# Designing a nanobody against a bacteriocin transport accessory protein

The target is a bacteriocin transport accessory protein from Carnobacteriaceae, or possibly one domain of it.

Target sequence: MSVSPQEFLQLAESFNEVTPEKAEELLEAGQGSIVFVGRETCPFCCQFIPRLHQVAQDQDLTINFLHSQHPDYLEAISDFREKYEVPTVPALLYSDDSTDGVKSVSDSSMSEADIKSFINL

Starting nanobody, numbered sequentially along the chain: QVQLVESGGGLVQAGGSLRLSCAASGSSFRITETGWYRQAPGKQRELVAVISSGGNTFYADSVEGRSTISSDNAKNTVYLQLSSLKPEDTAVYYCNAEIWLLGGPPLLLEYWGQGTQVTVSS

Folding the sequences together gives this model.
């Protein structure tokens, strides 16, 4: 169920790529925004993205994608990951009015059901 | 300020085994992911195996069943055990790591070692 780096990038094109600043803005608004942190060179991310993509298609969701090593934002990405406790990739972050702030998880083994549960579906 | 140093390469007959080591040294750092890559002459560098700080592992198809990646966190060292070696495993093996620098504002950087030669004779 893993994809190639090229297939990762193709799947990620269906997501809304964001800067670290935009990702933080969306999460702090607390209105049900979903942020995925990852990169095509991480094999765990390549295992995870097909399941995330399937959930997004089935549930008609917007996934905001933060590339974990975008060369223009290395320091800001580092700050983001420290603030939201994102030690490894892939990671999901989510917030809504029920989450009491921003929640995050770094677990490439999440099933589609686990992903839906994490984002309150 | 952080260095990765590979060791354990060498010449081995086909069917043999080697254990490669990747030791990280420096001050005030934490490793989140370590990978082994290899590059044969005239070929592109390819992923061999990865271990995350949470203990998850990944193996490329070409070495699955013939390799084990493991970590000794007390020594900041990751090992790649290769067995049933084949001539096509001949390459320079590099370690790569994602490392948090902890001595100032948080900074996550990618590091590469210098490489260690593995040569498998038929």
């Amino acid at each position: 169920m893993s994809v190639s780096p090229q297939e990762f990038l193709q799947l990620a094109e269906s997501f809304n790529e964001v800067t670290p600043e935009k990702a933080e803005e969306l999460l702090e608004a607390g209105q049900g925004s979903i942020v995925f942190v990852g990169r095509e060179t991480c094999p765990f991310c390549c295992q995870f993205i097909p399941r995330l993509h399937q959930v997004a298609q089935d549930q008609d969701l917007t996934i905001n994608f933060l590339h974990s090593q975008h060369p223009d934002y290395l320091e800001a990405i580092s700050d983001f990951r420290e603030k939201y406790e994102v030690p490894t990739v892939p990671a999901l972050l989510y917030s809504d009015d029920s989450t009491d702030g921003v929640k995050s998880v770094s677990d490439s083994s999440m099933s589609e059901a686990d992903i839906k549960s994490f984002i309150n579906l | 300020q952080v260095q990765l140093v590979e060791s354990g390469g060498g010449l081995v007959q086909a069917g043999g085994s080697l254990r490669l080591s990747c030791a990280a040294s420096g001050s005030s750092f934490r490793i989140t992911e370590t990978g082994w890559y290899r590059q044969a002459p005239g070929k592109q560098r390819e992923l061999v195996a990865v271990i995350s700080s949470g203990g998850n592992t990944f193996y490329a198809d070409s070495v699955e069943g013939r390799s084990t990646i493991s970590s000794d966190n007390a020594k900041n060292t990751v090992y790649l055990q290769l067995s049933s070696l084949k001539p096509e495993d001949t390459a320079v093996y590099y370690c790569n790591a994602e490392i948090w620098l902890l001595g100032g504002p948080p900074l996550l950087l990618e590091y590469w070692g210098q490489g260690t030669q593995v040569t498998v004779s038929s």

All structures and outcomes here are computed predictions, and none has been tested by experiment.

## 1. N56S

The binder's N56, in CDR2, rests against target F44. Is the N56S variant predicted to bind worse than the starting design, our first template?

Result: No, it is about equivalent. Serine also reaches F44, so the contact does not seem to need asparagine's amide. The template keeps N56.

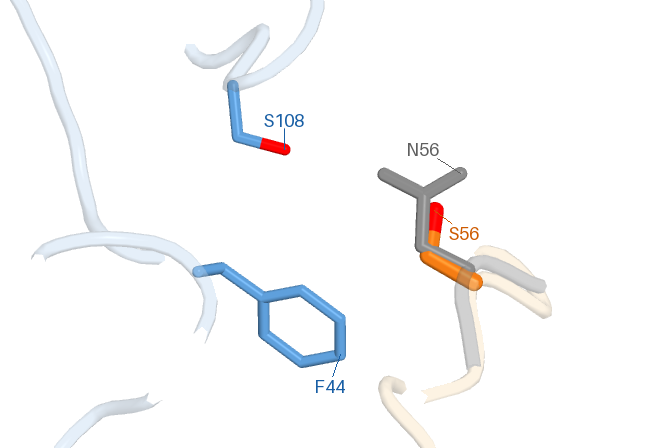
N56S beside target F44 and S108, with the old side chain gray, the new one orange and target residues blue. Throughout, dashed lines are the polar contacts of just the one model drawn; the description keeps to bonds found in a majority of the models.

## 2. G54R + E110I

G54, in CDR2, has no lasting contact with the target, and E110, in CDR3, only grazes target Q69. Does G54R + E110I strengthen or weaken the modelled complex?

Result: It strengthens it, and this variant becomes the template. R54 hydrogen-bonds to the backbone of target S106, and I110 settles against Q69, although the binder's E98 loses its hydrogen bond to Q69. Either new contact could account for the gain.

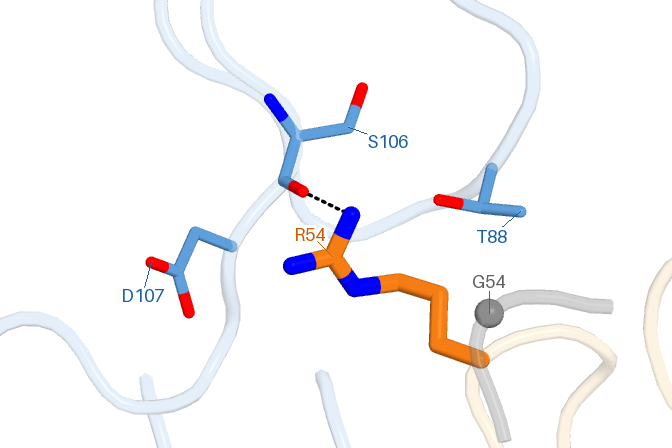
G54R with target T88, S106 and D107.

## 3. S52I + I110L

S52, in CDR2, lies against target F44, and I110 against target Q69. Does S52I + I110L retain less predicted affinity than the template?

Result: Yes, far less, and the template stays. The variant cannot be placed reliably on the target, so there are no contacts to interpret. A branched, nonpolar isoleucine may fit poorly where serine sat, but I110L could also contribute.

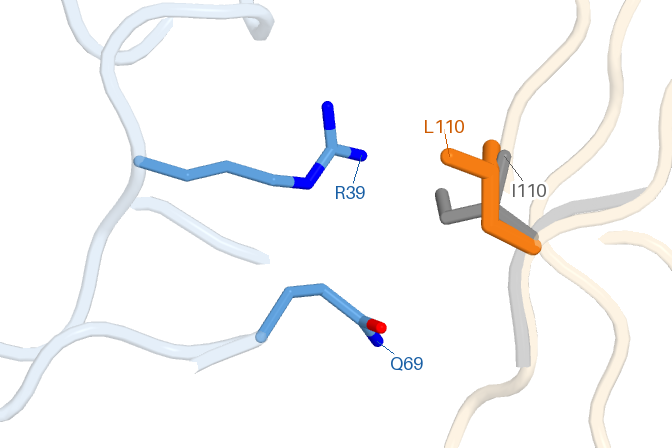
I110L near target R39 and Q69, with the variant laid onto the earlier design's pose.

## 4. S52N

The template's S52 touches only target F44. Might S52N make the nanobody a weaker predicted binder?

Result: Not weaker; stronger, in fact, and N52 joins the template. Asparagine keeps F44 and also reaches target T88, while the binder's R54 gains contact with target S106 and its W100 with target E82. A slightly longer polar side chain probably fills the space between F44 and the T88 loop better.

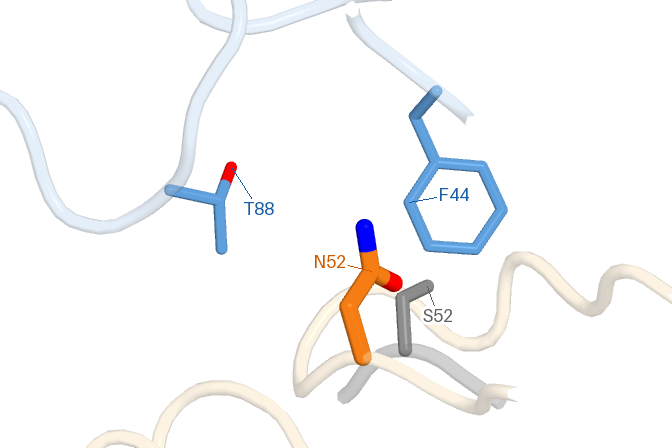
S52N with target F44 and T88.

## 5. N52S + R54G

N52 touches target F44 and T88, while R54 leans on target S106 and hydrogen-bonds to its backbone. Is N52S + R54G expected to bind worse than the template?

Result: Yes, it is worse, so N52 and R54 stay. Serine keeps only F44, and glycine makes no sustained contact. CDR2 gives up its hold on T88 and S106 together, which plausibly explains the decline.

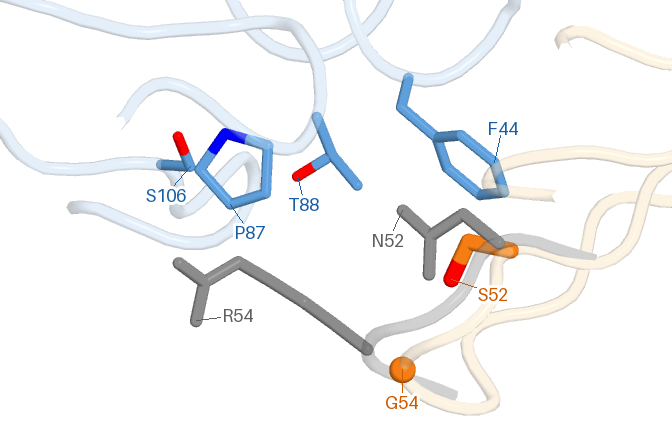
R54G and N52S with target F44, P87, T88 and S106.

## 6. E33R + T57P

E33, in CDR1, forms a salt bridge with target R39, and T57, in CDR2, brushes target F44. Does E33R + T57P strengthen or weaken the predicted complex?

Result: It weakens it greatly, and the template stands. The nanobody takes a different pose, with R33 hydrogen-bonding to target S117 and N120 and lying near the like-charged K103. P57 has no regular partner. Reversing the charge opposite R39 probably disfavors the original site, though proline may also distort CDR2.

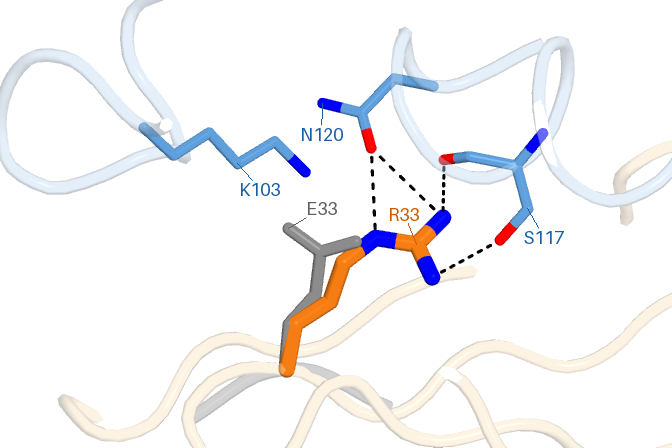
E33R with target K103, S117 and N120, the old binder laid onto the new pose.

## 7. R54G + L107E

R54 holds target S106, and the binder's L107, in CDR3, lies against target E75. Does R54G + L107E retain less computed affinity than the template?

Result: No, it retains about the same, and neither replacement is kept. G54 just skims target T88, and E107 skims target S78. The binder's T32 gains target P87, and its L108 and I110 gain target L74, while W100 loses target E82 and L108 loses target R81. These shifts may offset one another, and R54 appears dispensable in this setting.

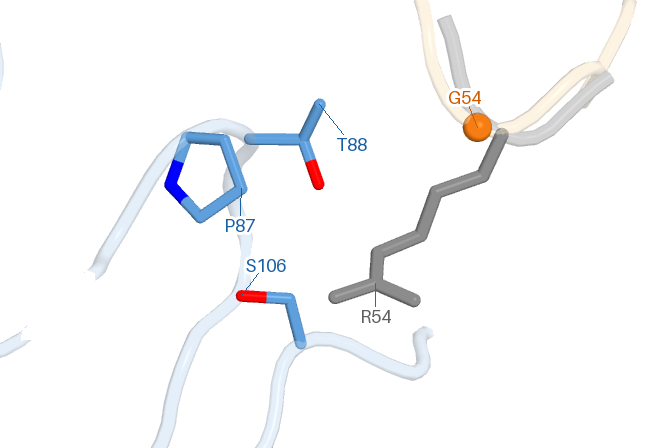
R54G with target P87, T88 and S106.

## 8. P105R

P105, in CDR3, makes no consistent contact with the target. Might P105R make this a weaker binder in the prediction?

Result: Not weaker, just equivalent, so P105 stays. R105 forms a salt bridge with target D79. A charge pair at the edge of an interface competes with water, which may be why it adds so little.

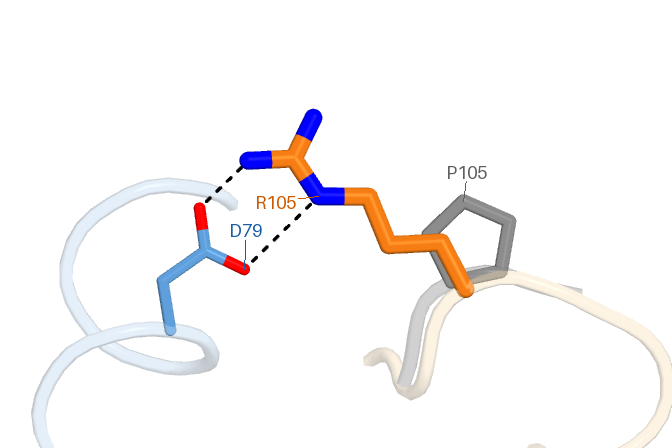
P105R with target D79.

## 9. E33P + L109F

E33 pairs with target R39, and L109, in CDR3, lightly touches target L74. Is E33P + L109F predicted to bind worse than the template?

Result: Yes, far worse, and the template is unchanged. No dependable binding pose emerges. Proline removes the charge that complements R39 and constrains the backbone, a likely cause, although the bulkier F109 cannot be excluded.

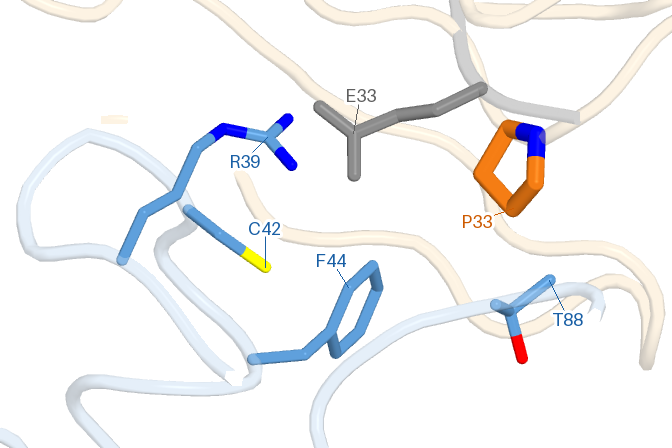
E33P with target R39, C42, F44 and T88.

## 10. R54Q + F58Y

R54 contacts target S106, while F58, in CDR2, covers target P43 and F44. Does R54Q + F58Y strengthen or weaken the computed complex?

Result: It does neither, and the template stays. Q54 preserves the hydrogen bond to the S106 backbone and adds one to target T88, while Y58 covers the same residues as phenylalanine. Each replacement seems to supply what mattered before: a hydrogen-bond donor at 54 and an aromatic ring at 58.

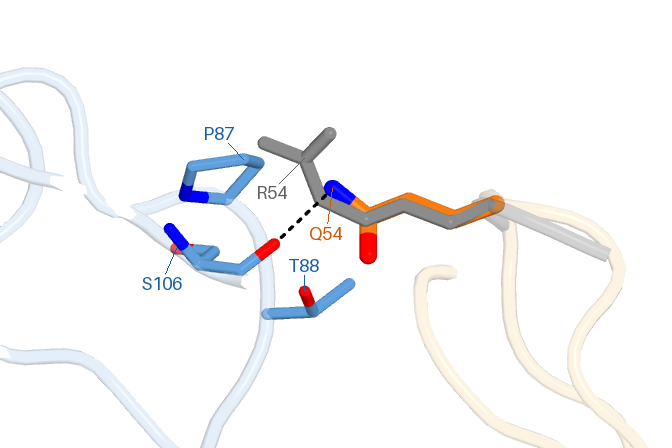
R54Q with target P87, T88 and S106.

## 11. I110D

The binder's I110 sits against target Q69. Does I110D retain less predicted affinity than the template?

Result: No, it retains about as much, and I110 stays. Aspartate makes only glancing contact with Q69. Since a small, charged residue serves as well as a nonpolar one, this contact probably contributes little.

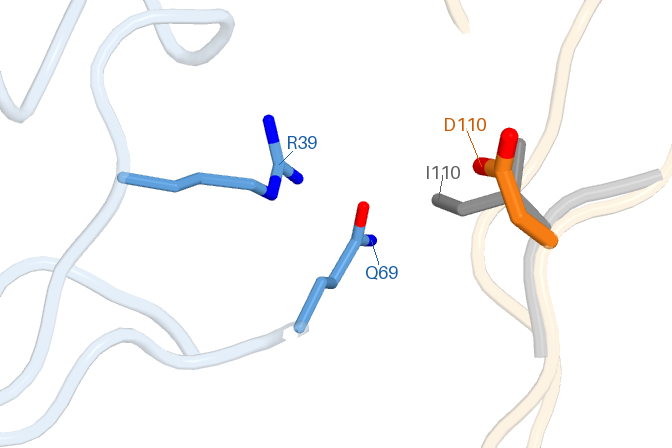
I110D with target R39 and Q69.

## 12. P106V + L108V

In CDR3, P106 touches target E82, while L108 lies against target R81 and makes a backbone hydrogen bond to target S78. Might P106V + L108V make the nanobody a weaker predicted binder?

Result: Not weaker but stronger, and both replacements enter the template. V106 keeps E82, and V108 keeps the hydrogen bond while nestling against S78 instead of R81. The binder's W100 leaves S78 and gains target V86 and P87. The altered loop may let tryptophan reach a more nonpolar patch, though neither replacement can be credited alone.

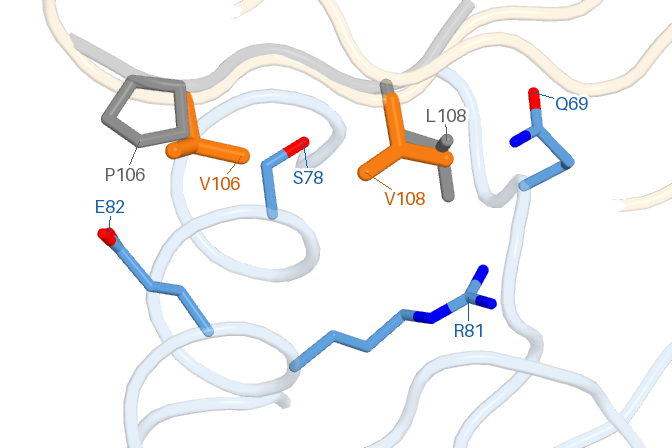
L108V and P106V with target Q69, S78, R81 and E82.

## 13. E33R + I110V

E33 is salt-bridged to target R39, and I110 touches target Q69. Is E33R + I110V expected to bind worse than the template?

Result: Yes, much worse, so the template stands. The prediction finds no convincing placement on the target. Position 110 has already tolerated a more drastic change, which points to repulsion between R33 and target R39 as the likelier cause.

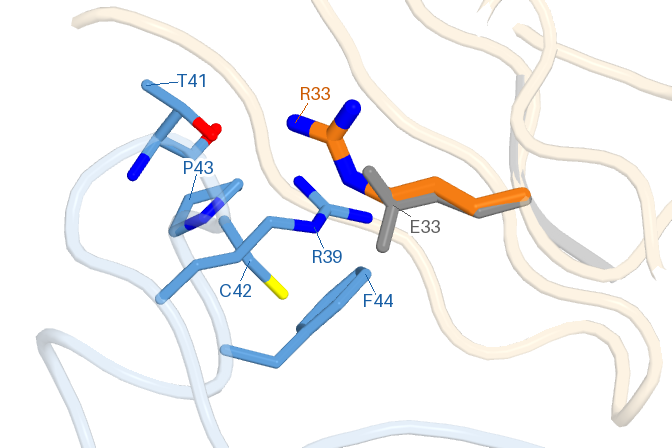
E33R near target R39, T41, C42, P43 and F44, with the variant laid onto the earlier design's pose.

## 14. V50K + E98D

V50, in CDR2, rests on target P43 and F44. E98, in CDR3, forms salt bridges with target R39 and R81 in the current template. Does V50K + E98D strengthen or weaken the modelled complex?

Result: It weakens it, and neither replacement is kept. K50 retains P43 and F44 and hydrogen-bonds to the backbone of target T41, but brings a positive charge close to R39. The shorter D98 pairs only with R39. Repulsion and the lost R81 bridge may both outweigh the new contacts, which include the binder's T32 with the backbone of target P87 and its E33 with F44.

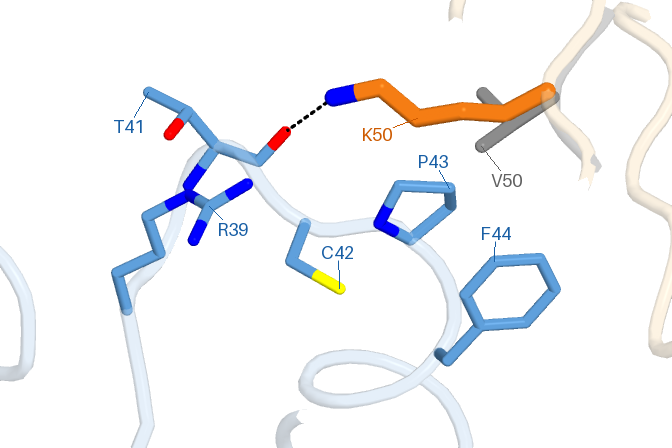
V50K with target R39, T41, C42, P43 and F44.

## 15. F58M + V108P

F58 covers target P43 and F44, while V108 touches target S78 and hydrogen-bonds to it through the backbone. Does F58M + V108P retain less computed affinity than the template?

Result: Yes, it retains less, and the template stays. M58 keeps P43 and F44 and adds target Q47. P108 touches target L74 and S78, but its backbone now bonds to target Q69. The binder's R54 also shifts toward target T88, losing the salt bridge it makes with target D107 in the template. Losing the aromatic ring, the S78 bond or that bridge could each be responsible.

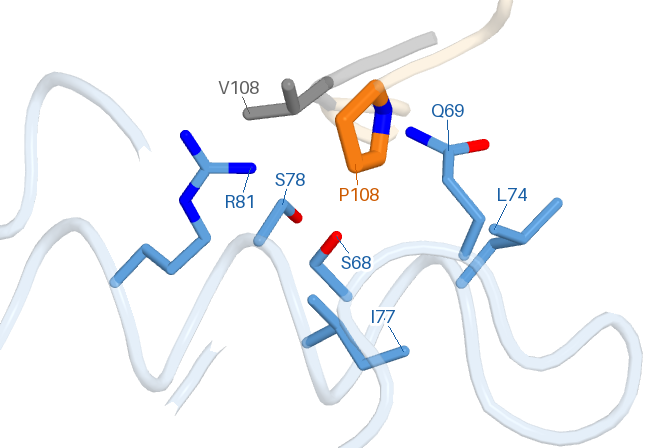
V108P with target S68, Q69, L74, I77, S78 and R81.

## 16. E98P + L107F

E98 bridges target R39 and R81, and the binder's L107 meets target E75. Might E98P + L107F make this a weaker binder in the prediction?

Result: Yes, a far weaker one, and the template remains. Its position on the target is too uncertain to read. Proline cannot pair with either arginine and may bend the base of CDR3, making it the stronger suspect, though F107 is not tested alone.

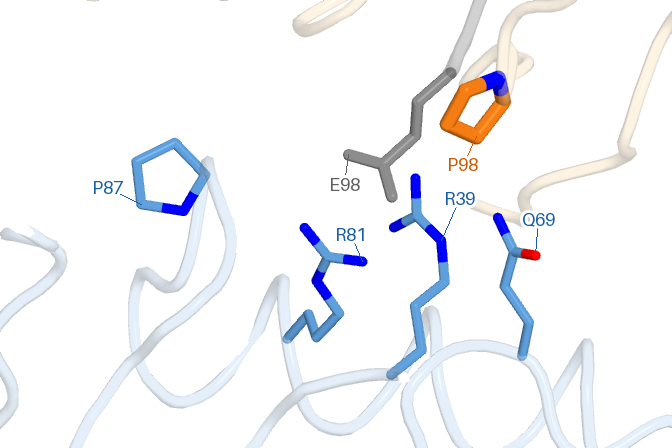
E98P with target R39, Q69, R81 and P87.

## 17. R54F + V108L

R54 hydrogen-bonds to the backbone of target S106 and pairs with target D107, while V108 sits against target S78. Is R54F + V108L predicted to bind worse than the template?

Result: Yes, far worse, and neither replacement is kept. F54 touches S106 but makes neither polar interaction. L108 keeps its backbone bond to S78 and returns to target R81, and the binder's W100 loses target V86 and P87. That supports the idea that a smaller residue at 108 makes room for tryptophan. Earlier templates carried L108, however, so a bulky ring beside a polar loop may add to the loss.

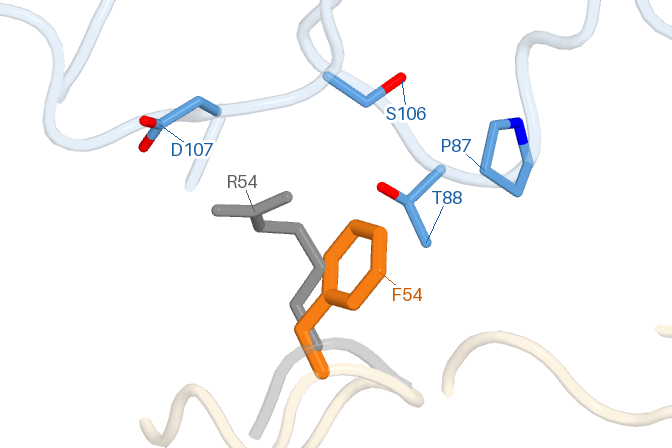
R54F with target P87, T88, S106 and D107.

## The best design and what the target favors

The best design comes from variant 12 and carries S52N + G54R + P106V + L108V + E110I. It is predicted to bind far better than the starting nanobody, with a confidently modelled interface.

Its sequence: QVQLVESGGGLVQAGGSLRLSCAASGSSFRITETGWYRQAPGKQRELVAVINSRGNTFYADSVEGRSTISSDNAKNTVYLQLSSLKPEDTAVYYCNAEIWLLGGPVLVLIYWGQGTQVTVSS

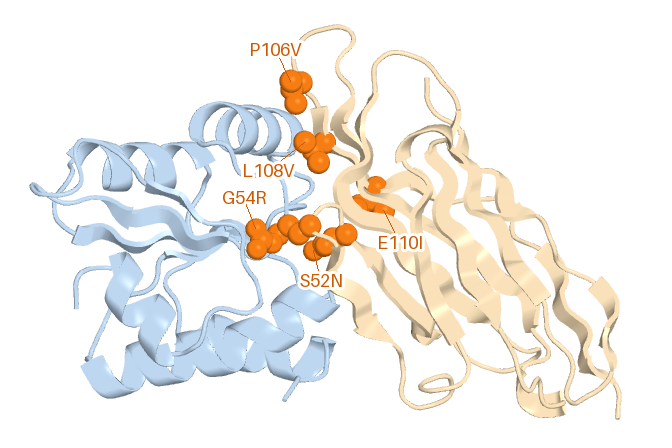
The whole final complex, target pale blue and binder pale orange, with side chains that differ from the start as orange spheres.

The predictions favor acidic residues facing the target's arginines: the binder's E33 pairs with R39, and its E98 with R39 and R81. Every variant that removes either charge fares far worse, although each also carries a second replacement.

Target P43 and F44, on a helix, suit a nonpolar cover from the binder's framework L47 and its V50 and F58, with tyrosine apparently acceptable at 58. Beside them, asparagine at 52 is the only replacement that improves the prediction when tested alone. Position 54 suits a long polar side chain, arginine or glutamine, that reaches the target's S106 backbone, though glycine is tolerated in one combination.

In CDR3, the predictions favor W100 lying across target R81, E82, V86 and P87, together with valines at 106 and 108 and a backbone hydrogen bond from 108 to target S78. Binder positions 56, 105 and 110 look more forgiving.

The changes to avoid, as inferred from paired replacements, are positive charge near target R39, proline at binder positions 33, 98 or 108, and bulky nonpolar side chains at 52 or 54.